The antibody Fv covered a largely helical surface of an SCP2 domain-containing protein from an Actinomycetes bacterium, where nonpolar side chains lay among polar and acidic ones. All structures were predicted, and every effect on binding was calculated from those models, not measured.

Target sequence: MPAYLSPAWFTEADALLRSSETMSAQSQGVQLVLEQRVGESDSATVWHVRFADGVVSMAAGPADSADVVFVSDTATAEGIRDGSLSAQAAFIAGDLRVEGSINALLEHAEMFAALTDVLGPLR

Starting design: VH: EVQLLESGGGLVQPGGSLRLSCAASGFTFNILAMAWVRQAPGKGLEWVSRIFIVNGETHYADSVKGRFTISRDNSKNTLYLQMNSLRAEDTAVYYCAGEGVKLQVLGGSLSSLGFAHWGQGTLVTVSS VL: DIQMTQSPSSLSASVGDRVTITCRASQSVSSFLAWYQQKPGKAPKLLIYKASTLQTGVPSRFSGSGSGTEFSLTISGLQPDDFATYYCQQYRGDAYTFGQGTKVEIK

Predicted complex (target, then binder):
Amino acid sequence: MPAYLSPAWFTEADALLRSSETMSAQSQGVQLVLEQRVGESDSATVWHVRFADGVVSMAAGPADSADVVFVSDTATAEGIRDGSLSAQAAFIAGDLRVEGSINALLEHAEMFAALTDVLGPLR
Amino acid sequence: EVQLLESGGGLVQPGGSLRLSCAASGFTFNILAMAWVRQAPGKGLEWVSRIFIVNGETHYADSVKGRFTISRDNSKNTLYLQMNSLRAEDTAVYYCAGEGVKLQVLGGSLSSLGFAHWGQGTLVTVSS
Amino acid sequence: DIQMTQSPSSLSASVGDRVTITCRASQSVSSFLAWYQQKPGKAPKLLIYKASTLQTGVPSRFSGSGSGTEFSLTISGLQPDDFATYYCQQYRGDAYTFGQGTKVEIK
């Protein structure tokens, strides 16, 4: 398995998303960009996921324009990924921040939940 | 247990102003948004305004836009509704309500659990 | 804003009856629909959220169904405690709206 957030990890994540029947079904009629930032702002690892009417992809780097941005430090992101830290607790404590449209998250909750499941092989 | 307690209601003349407060206690950390919902005497429920806890984003019913301002004091777990340019139609019991949330795992899923928490209400009467 | 229309405005029923209240949205609200019960002089109480998910502590005789623009609340085996006014509420997007209410009265 490639190291989390390595170039190889992004390549495999993008391939999983593009080939996922679940992502294709969940993203029908959706145009949305989710950006993630992990780490200190100067040295943050940034990537984004694009949902485009049945096609879902991932790329390293910031998006031109994001509808939603998640922001956390490295320890918080790794803890949430490996299950040692509750995402709800991190959210409440302010360690996981959400910028942009909260309604976009609420609107597409099942789609965002499916994203985690589809990327499960990379854990 | 989440508890919500409104205060600040009363009698005010048309064109006047009033500020409502809602003190929150208990498990407020699982709240997506705080809101004001009003009920005119003998009438149904009307949503007034909402503020998202995570980022402070606000929304208003068309009937109150430009006249009412929702705000929150993060340090005191207190929700406010500033009501200006009051009209007779604003006469109602005003409820403070909390919208529950479930934040699910990596991928950033948020799910609203509806208005699970309500205060007792405070009466605002707008009359000459 | 999305208009929510409840039917009927009121109904009379006996203990043990099965009653159904409907709620129609002027445009799709997906499954972002909640039901509330309110008794005179009291704050509303959440019964159902996400169209069909029963709130903790609510009796199983309450059930919700529907998606999109048409929703229903069913009370199977009406009890004395259920005589109240019921409201649907959509919570999709920027502005929430309630239906006008349905009063359930003893026959």

Residues are numbered sequentially along each chain, not by an antibody scheme; binder residues are labelled heavy or light, and all others belong to the target. At the start, heavy CDR-H3 reached Ile80, Gln88, Phe91, Phe112 and Thr116, the other heavy loops lay over Ile92, Ile102 and Leu106, and the light chain met Asn103 and Glu107. Each trial was made on the incumbent, the best design so far, and compared with it.

In trial 1, heavy L106D made the modelled interaction weaker. Heavy Leu106, in CDR-H3, had packed against Ile80 and Arg81 while its backbone hydrogen-bonded to Thr116. The aspartate variant could not be placed reliably, so its contacts were unknown. A short, charged side chain was probably a poor substitute for leucine's nonpolar surface, even with an arginine nearby.

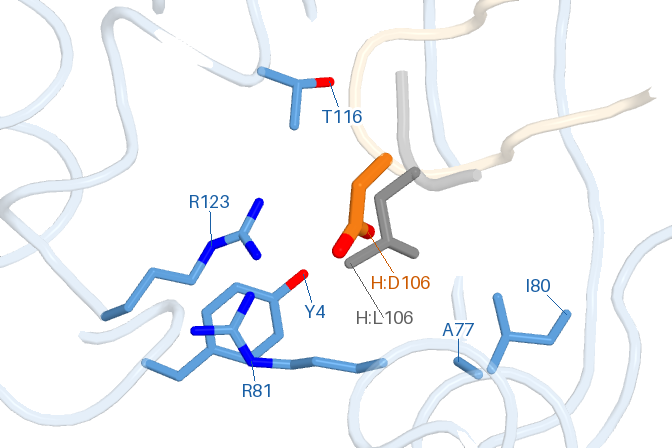
Heavy L106D near Ile80, Arg81 and Thr116, with the old side chain gray, the new one orange and the target's residues blue. Here and below, any dashes link polar atoms that lie close in one sampled model; the discussion ignores those that don't recur across predictions.

Trial 2, heavy F29P, left predicted binding unchanged. The phenylalanine in CDR-H1 had rested on Ile92, which proline only grazed. That aromatic contact apparently contributed little, and the incumbent stayed.

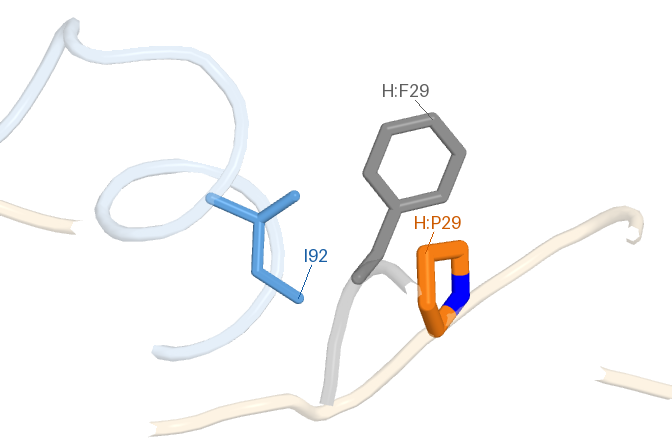
Heavy F29P beside Ile92.

Heavy N30Q, in trial 3, brought neither a predicted gain nor a loss. Heavy Asn30, also in CDR-H1, had only brushed Gln88 and Ile92. The longer glutamine packed against Ile92, and heavy Leu110 picked up Phe91, but these additions did not displace the incumbent.

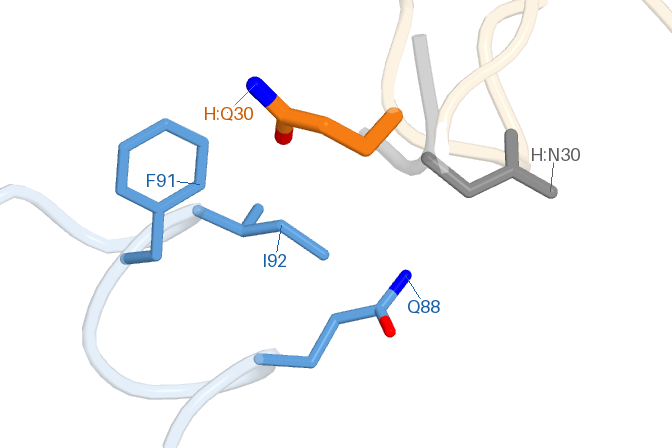
Heavy N30Q with Gln88, Phe91 and Ile92.

With heavy N30G in trial 4, the modelled interaction stayed about as strong. Glycine kept just a faint contact with Ile92. Heavy Leu103 gained a backbone hydrogen bond to Gln88 and heavy Leu110 reached Phe91, while heavy Leu106 lost its bond to Thr116 and light Phe32 left the target's Leu106. Since the side chain could be lengthened or removed, it seemed to matter little.

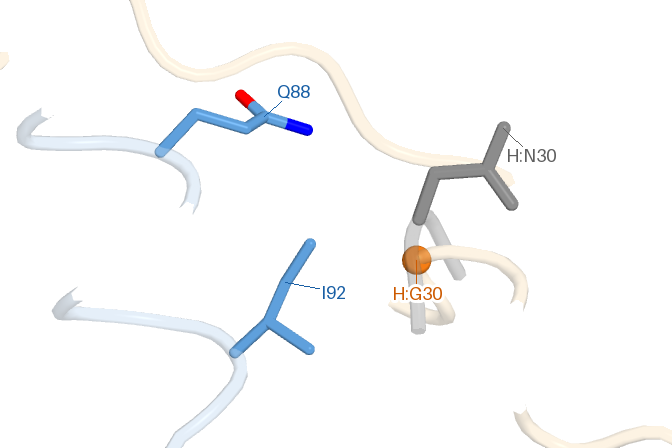
Heavy N30G near Gln88 and Ile92.

Trial 5 tested heavy F29S, and predicted binding was essentially unchanged. Serine lay against Ile92 as phenylalanine had, and contact with Phe91 passed from heavy Leu103 to heavy Leu110. Like proline, it suggested that this position needed no large hydrophobic group. The starting design remained the incumbent.

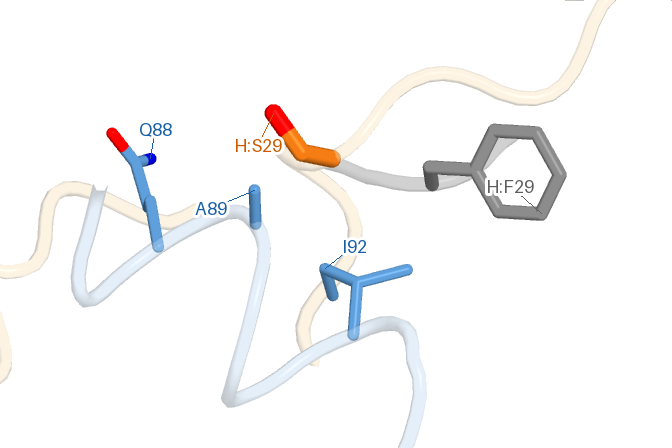
Heavy F29S with Gln88, Ala89 and Ile92.

Light R92Y, in trial 6, produced a large predicted loss. Light Arg92, in CDR-L3, had formed a salt bridge with Glu107, which a neutral tyrosine could not reproduce. Losing that charge pair was the likely cause, although the variant's pose was too uncertain to show what tyrosine did instead.

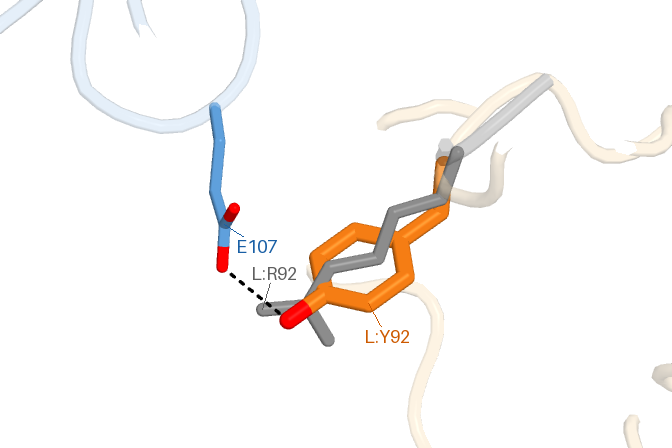
Light R92Y beside Glu107.

In trial 7, heavy V101F made the modelled interaction stronger. Valine at this CDR-H3 position had scarcely reached Gln88. Phenylalanine packed against Gln88, Phe91 and Ile92, and its backbone hydrogen-bonded to Gln88. Heavy Leu32 also gained Phe91 and heavy Arg50 bonded to Asn103, whereas heavy Gly107 lost its bond to Thr116 and light Phe32 came off the target's Leu106. The broad ring probably covered a nonpolar patch that valine was too short to use. This design became the incumbent.

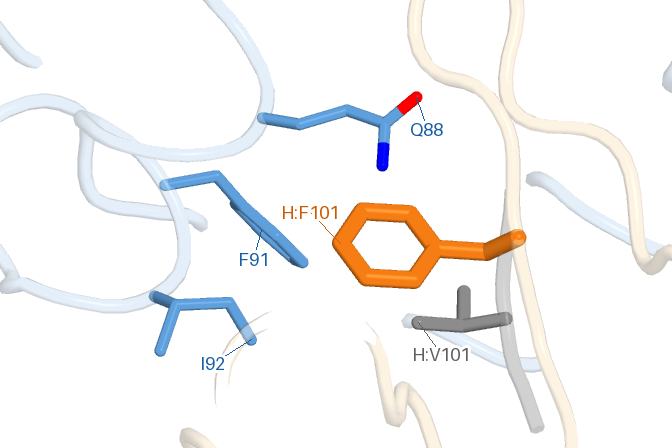
Heavy V101F with Gln88, Phe91 and Ile92.

Trial 8, heavy F101L, was predicted to impair binding. Leucine preserved the backbone bond to Gln88 and the contact with Phe91, but no longer packed against Gln88 or Ile92. Heavy Leu32 lost Phe91, though light Phe32 regained the target's Leu106. Taken with valine, this suggested that hydrophobicity alone was insufficient and that the ring's size and shape mattered. Phenylalanine stayed.

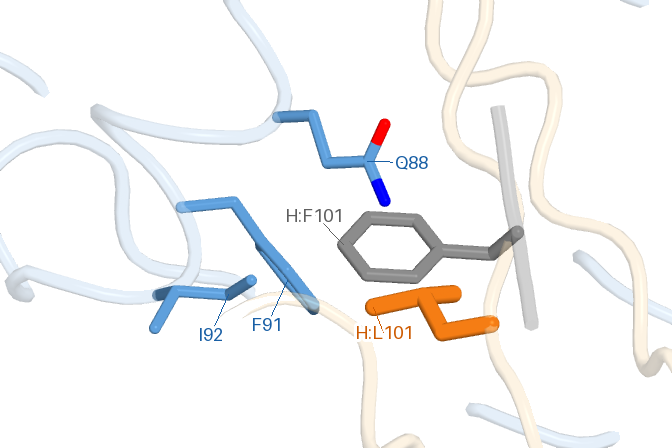
Heavy F101L with Gln88, Phe91 and Ile92.

Predicted binding was improved by light S30R in trial 9. The serine in CDR-L1 had made no consistent contact with the target. Arginine reached Glu107, forming a salt bridge with its side chain and a hydrogen bond to its backbone. A long, positive side chain evidently suited this acidic spot, in keeping with the role inferred for light Arg92. The replacement joined heavy V101F in the incumbent.

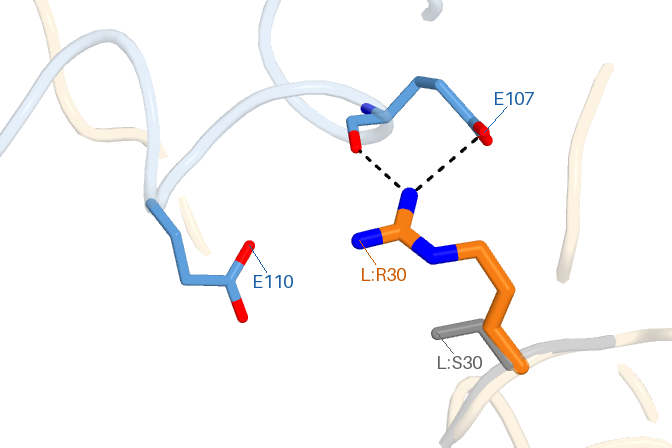
Light S30R near Glu107 and Glu110, with the old binder laid onto the new pose.

Heavy L106I, in trial 10, made no appreciable difference to predicted binding. In this incumbent the leucine engaged the target through a backbone hydrogen bond to Thr116, and isoleucine kept it. Set beside the earlier aspartate, the result suggested that the position accepted either nonpolar shape more readily than a negative charge. Leucine was retained.

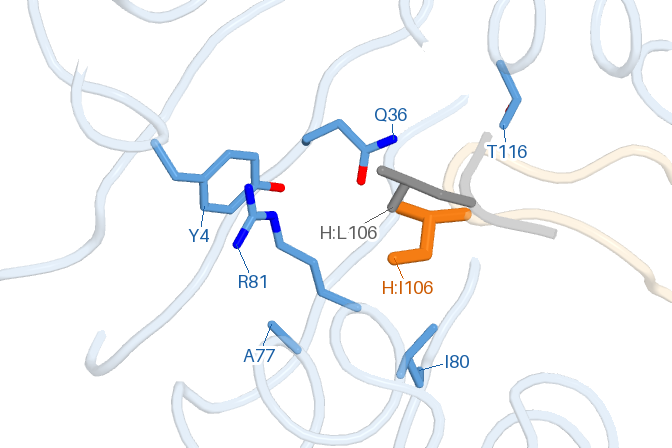
Heavy L106I near Gln36, Ile80, Arg81 and Thr116.

Trial 11, heavy S109M, gave a large predicted gain. The CDR-H3 serine had hydrogen-bonded to the backbone of Ala109 and touched Ala113. Methionine gave up that bond and packed along Ala109, Phe112 and Ala113. Elsewhere in the loop, heavy Leu103 reached Phe70, and heavy Gln104 both packed against and hydrogen-bonded to Thr116. The small alanines probably left room for a long, flexible side chain to lie along the helix, and the neighboring contacts may have shared in the gain. The incumbent now carried this replacement too.

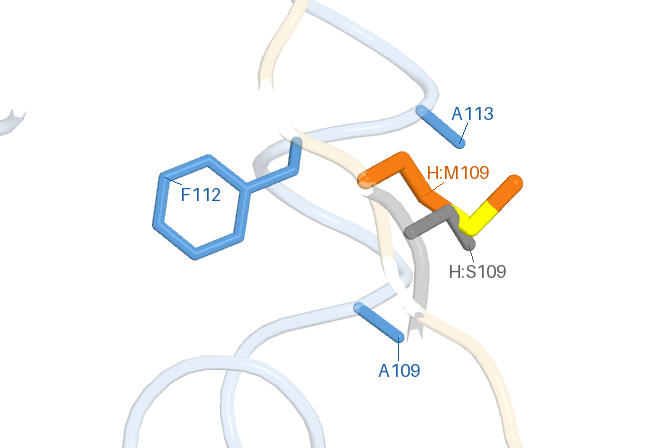
Heavy S109M with Ala109, Phe112 and Ala113.

After heavy R50Y in trial 12, predicted binding was unchanged. Heavy Arg50, in CDR-H2, by then made only marginal contact with Asn103, and tyrosine did the same. Unlike light Arg92, this arginine had no salt bridge to the target, which may explain why its charge was dispensable. The replacement was not kept.

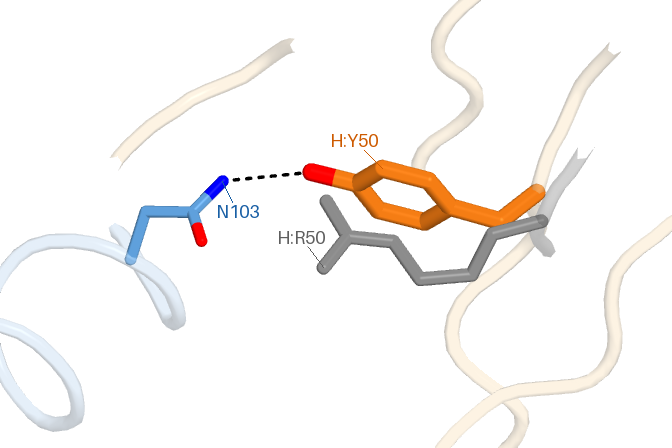
Heavy R50Y beside Asn103.

The modelled interaction became weaker with light G93A in trial 13. The CDR-L3 glycine had lightly touched Asn103, and alanine made no lasting target contact. Heavy Val54 and heavy Leu110 both lost Ile102, and light Phe32 lost the target's Leu106. Glycine may have allowed a loop shape that supported this packing, but the local contacts did not establish the cause. Glycine stayed.

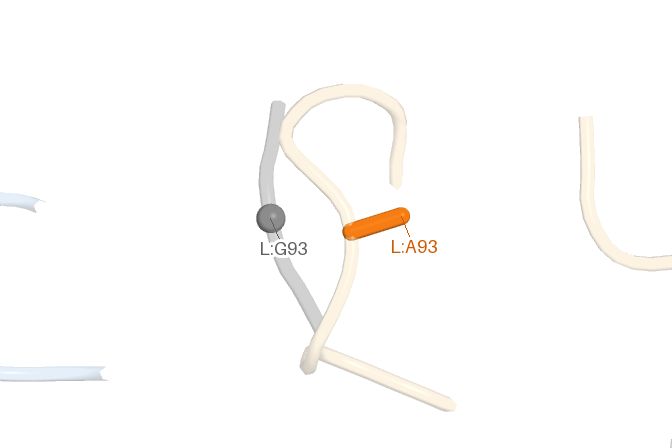
Light G93A, with no target residue close enough to be drawn.

Trial 14, light D94I, left the modelled interaction much as it was. The CDR-L3 aspartate had hydrogen-bonded to Asn103, which isoleucine merely skimmed. Heavy Glu57 bonded to Asn103 instead, and heavy Leu106 reached Trp9, while heavy Val54 and heavy Leu110 lost Ile102. The new contacts may have offset the lost ones, and the incumbent stood.

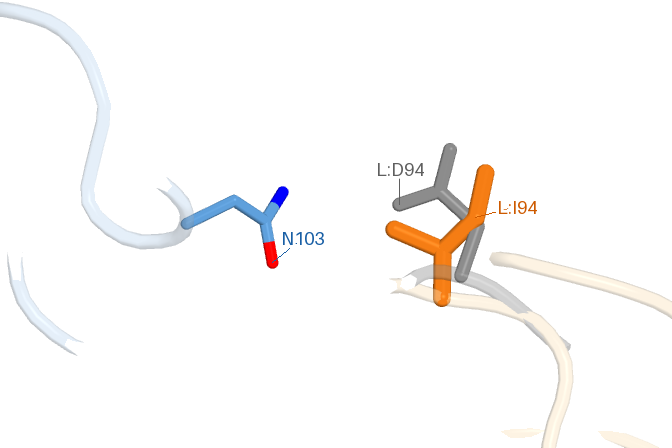
Light D94I beside Asn103.

For heavy G107S, in trial 15, no clear predicted gain or loss emerged. The CDR-H3 glycine had made a backbone hydrogen bond to Thr116. Serine hydrogen-bonded to Thr116 and the backbone of Phe112, and packed against Leu115 and Thr116. Heavy Val105 gained Leu96, but heavy Gln104 lost its packing on Thr116 and heavy Leu106 left Leu119. The loop seemed to have traded contacts without net benefit, so glycine was retained.

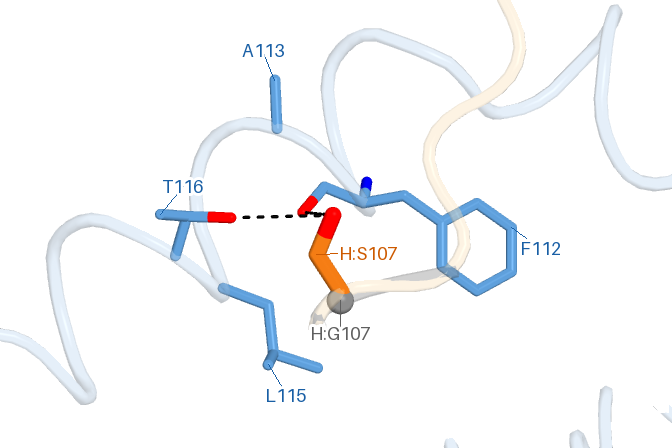
Heavy G107S with Phe112, Leu115 and Thr116.

In trial 16, heavy Q104T sharply reduced predicted binding. The CDR-H3 glutamine had packed against and hydrogen-bonded to Thr116, whereas threonine only grazed Ala87. Heavy Phe29 lost Ala89, and heavy Ile53 and heavy Val54 lost Ile92. New hydrogen bonds from heavy Asn55 to the Gly100 backbone and from the heavy Leu103 backbone to Gln88 did not compensate, nor did packing of heavy Leu106 on Ile80. Threonine was probably too short to bridge to Thr116, and the scattered changes suggested a shift in how the binder sat. The incumbent was kept.

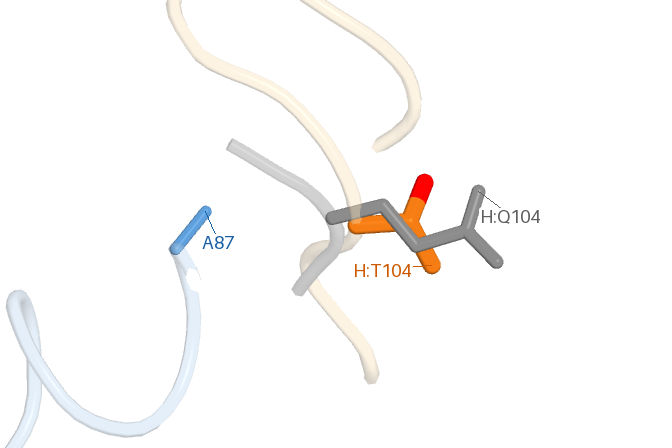
Heavy Q104T near Ala87, with the old binder laid onto the new pose.

The best design overall was the one from trial 11, carrying heavy V101F+S109M and light S30R. Its interface was modelled with confidence, and its predicted binding was greatly improved over the start.

Final design: VH: EVQLLESGGGLVQPGGSLRLSCAASGFTFNILAMAWVRQAPGKGLEWVSRIFIVNGETHYADSVKGRFTISRDNSKNTLYLQMNSLRAEDTAVYYCAGEGFKLQVLGGMLSSLGFAHWGQGTLVTVSS VL: DIQMTQSPSSLSASVGDRVTITCRASQSVRSFLAWYQQKPGKAPKLLIYKASTLQTGVPSRFSGSGSGTEFSLTISGLQPDDFATYYCQQYRGDAYTFGQGTKVEIK

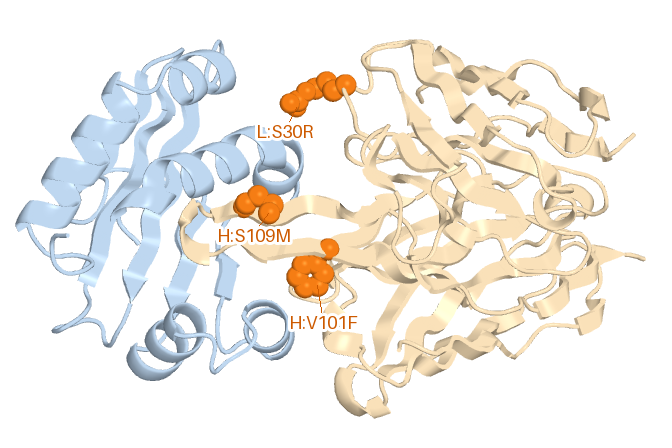
The whole final complex, with the target pale blue, the binder pale orange and the side chains that differ from the start as orange spheres.

The predictions favored a binder that covered the target's nonpolar patches with CDR-H3: an aromatic ring at heavy 101 against Gln88, Phe91 and Ile92, and a long nonpolar side chain at heavy 109 along Ala109, Phe112 and Ala113. Heavy Leu32, Phe52, Val54, Leu103 and Leu110 completed the modelled packing around Phe91, Ile102 and Leu106, though none was varied. The preferred polar anchors were glutamine at heavy 104, long enough to reach Thr116, and arginines at light 30 and 92, paired with Glu107. Leucine or isoleucine suited heavy 106, and glycine was favored over alanine at light 93.

Heavy 29, 30, 50 and 107 and light 94 tolerated the replacements tried, and added contacts there brought no predicted gain. The models argued against a smaller aliphatic side chain at heavy 101, a shorter one at heavy 104, a negative charge at heavy 106, and loss of the positive charge at light 92.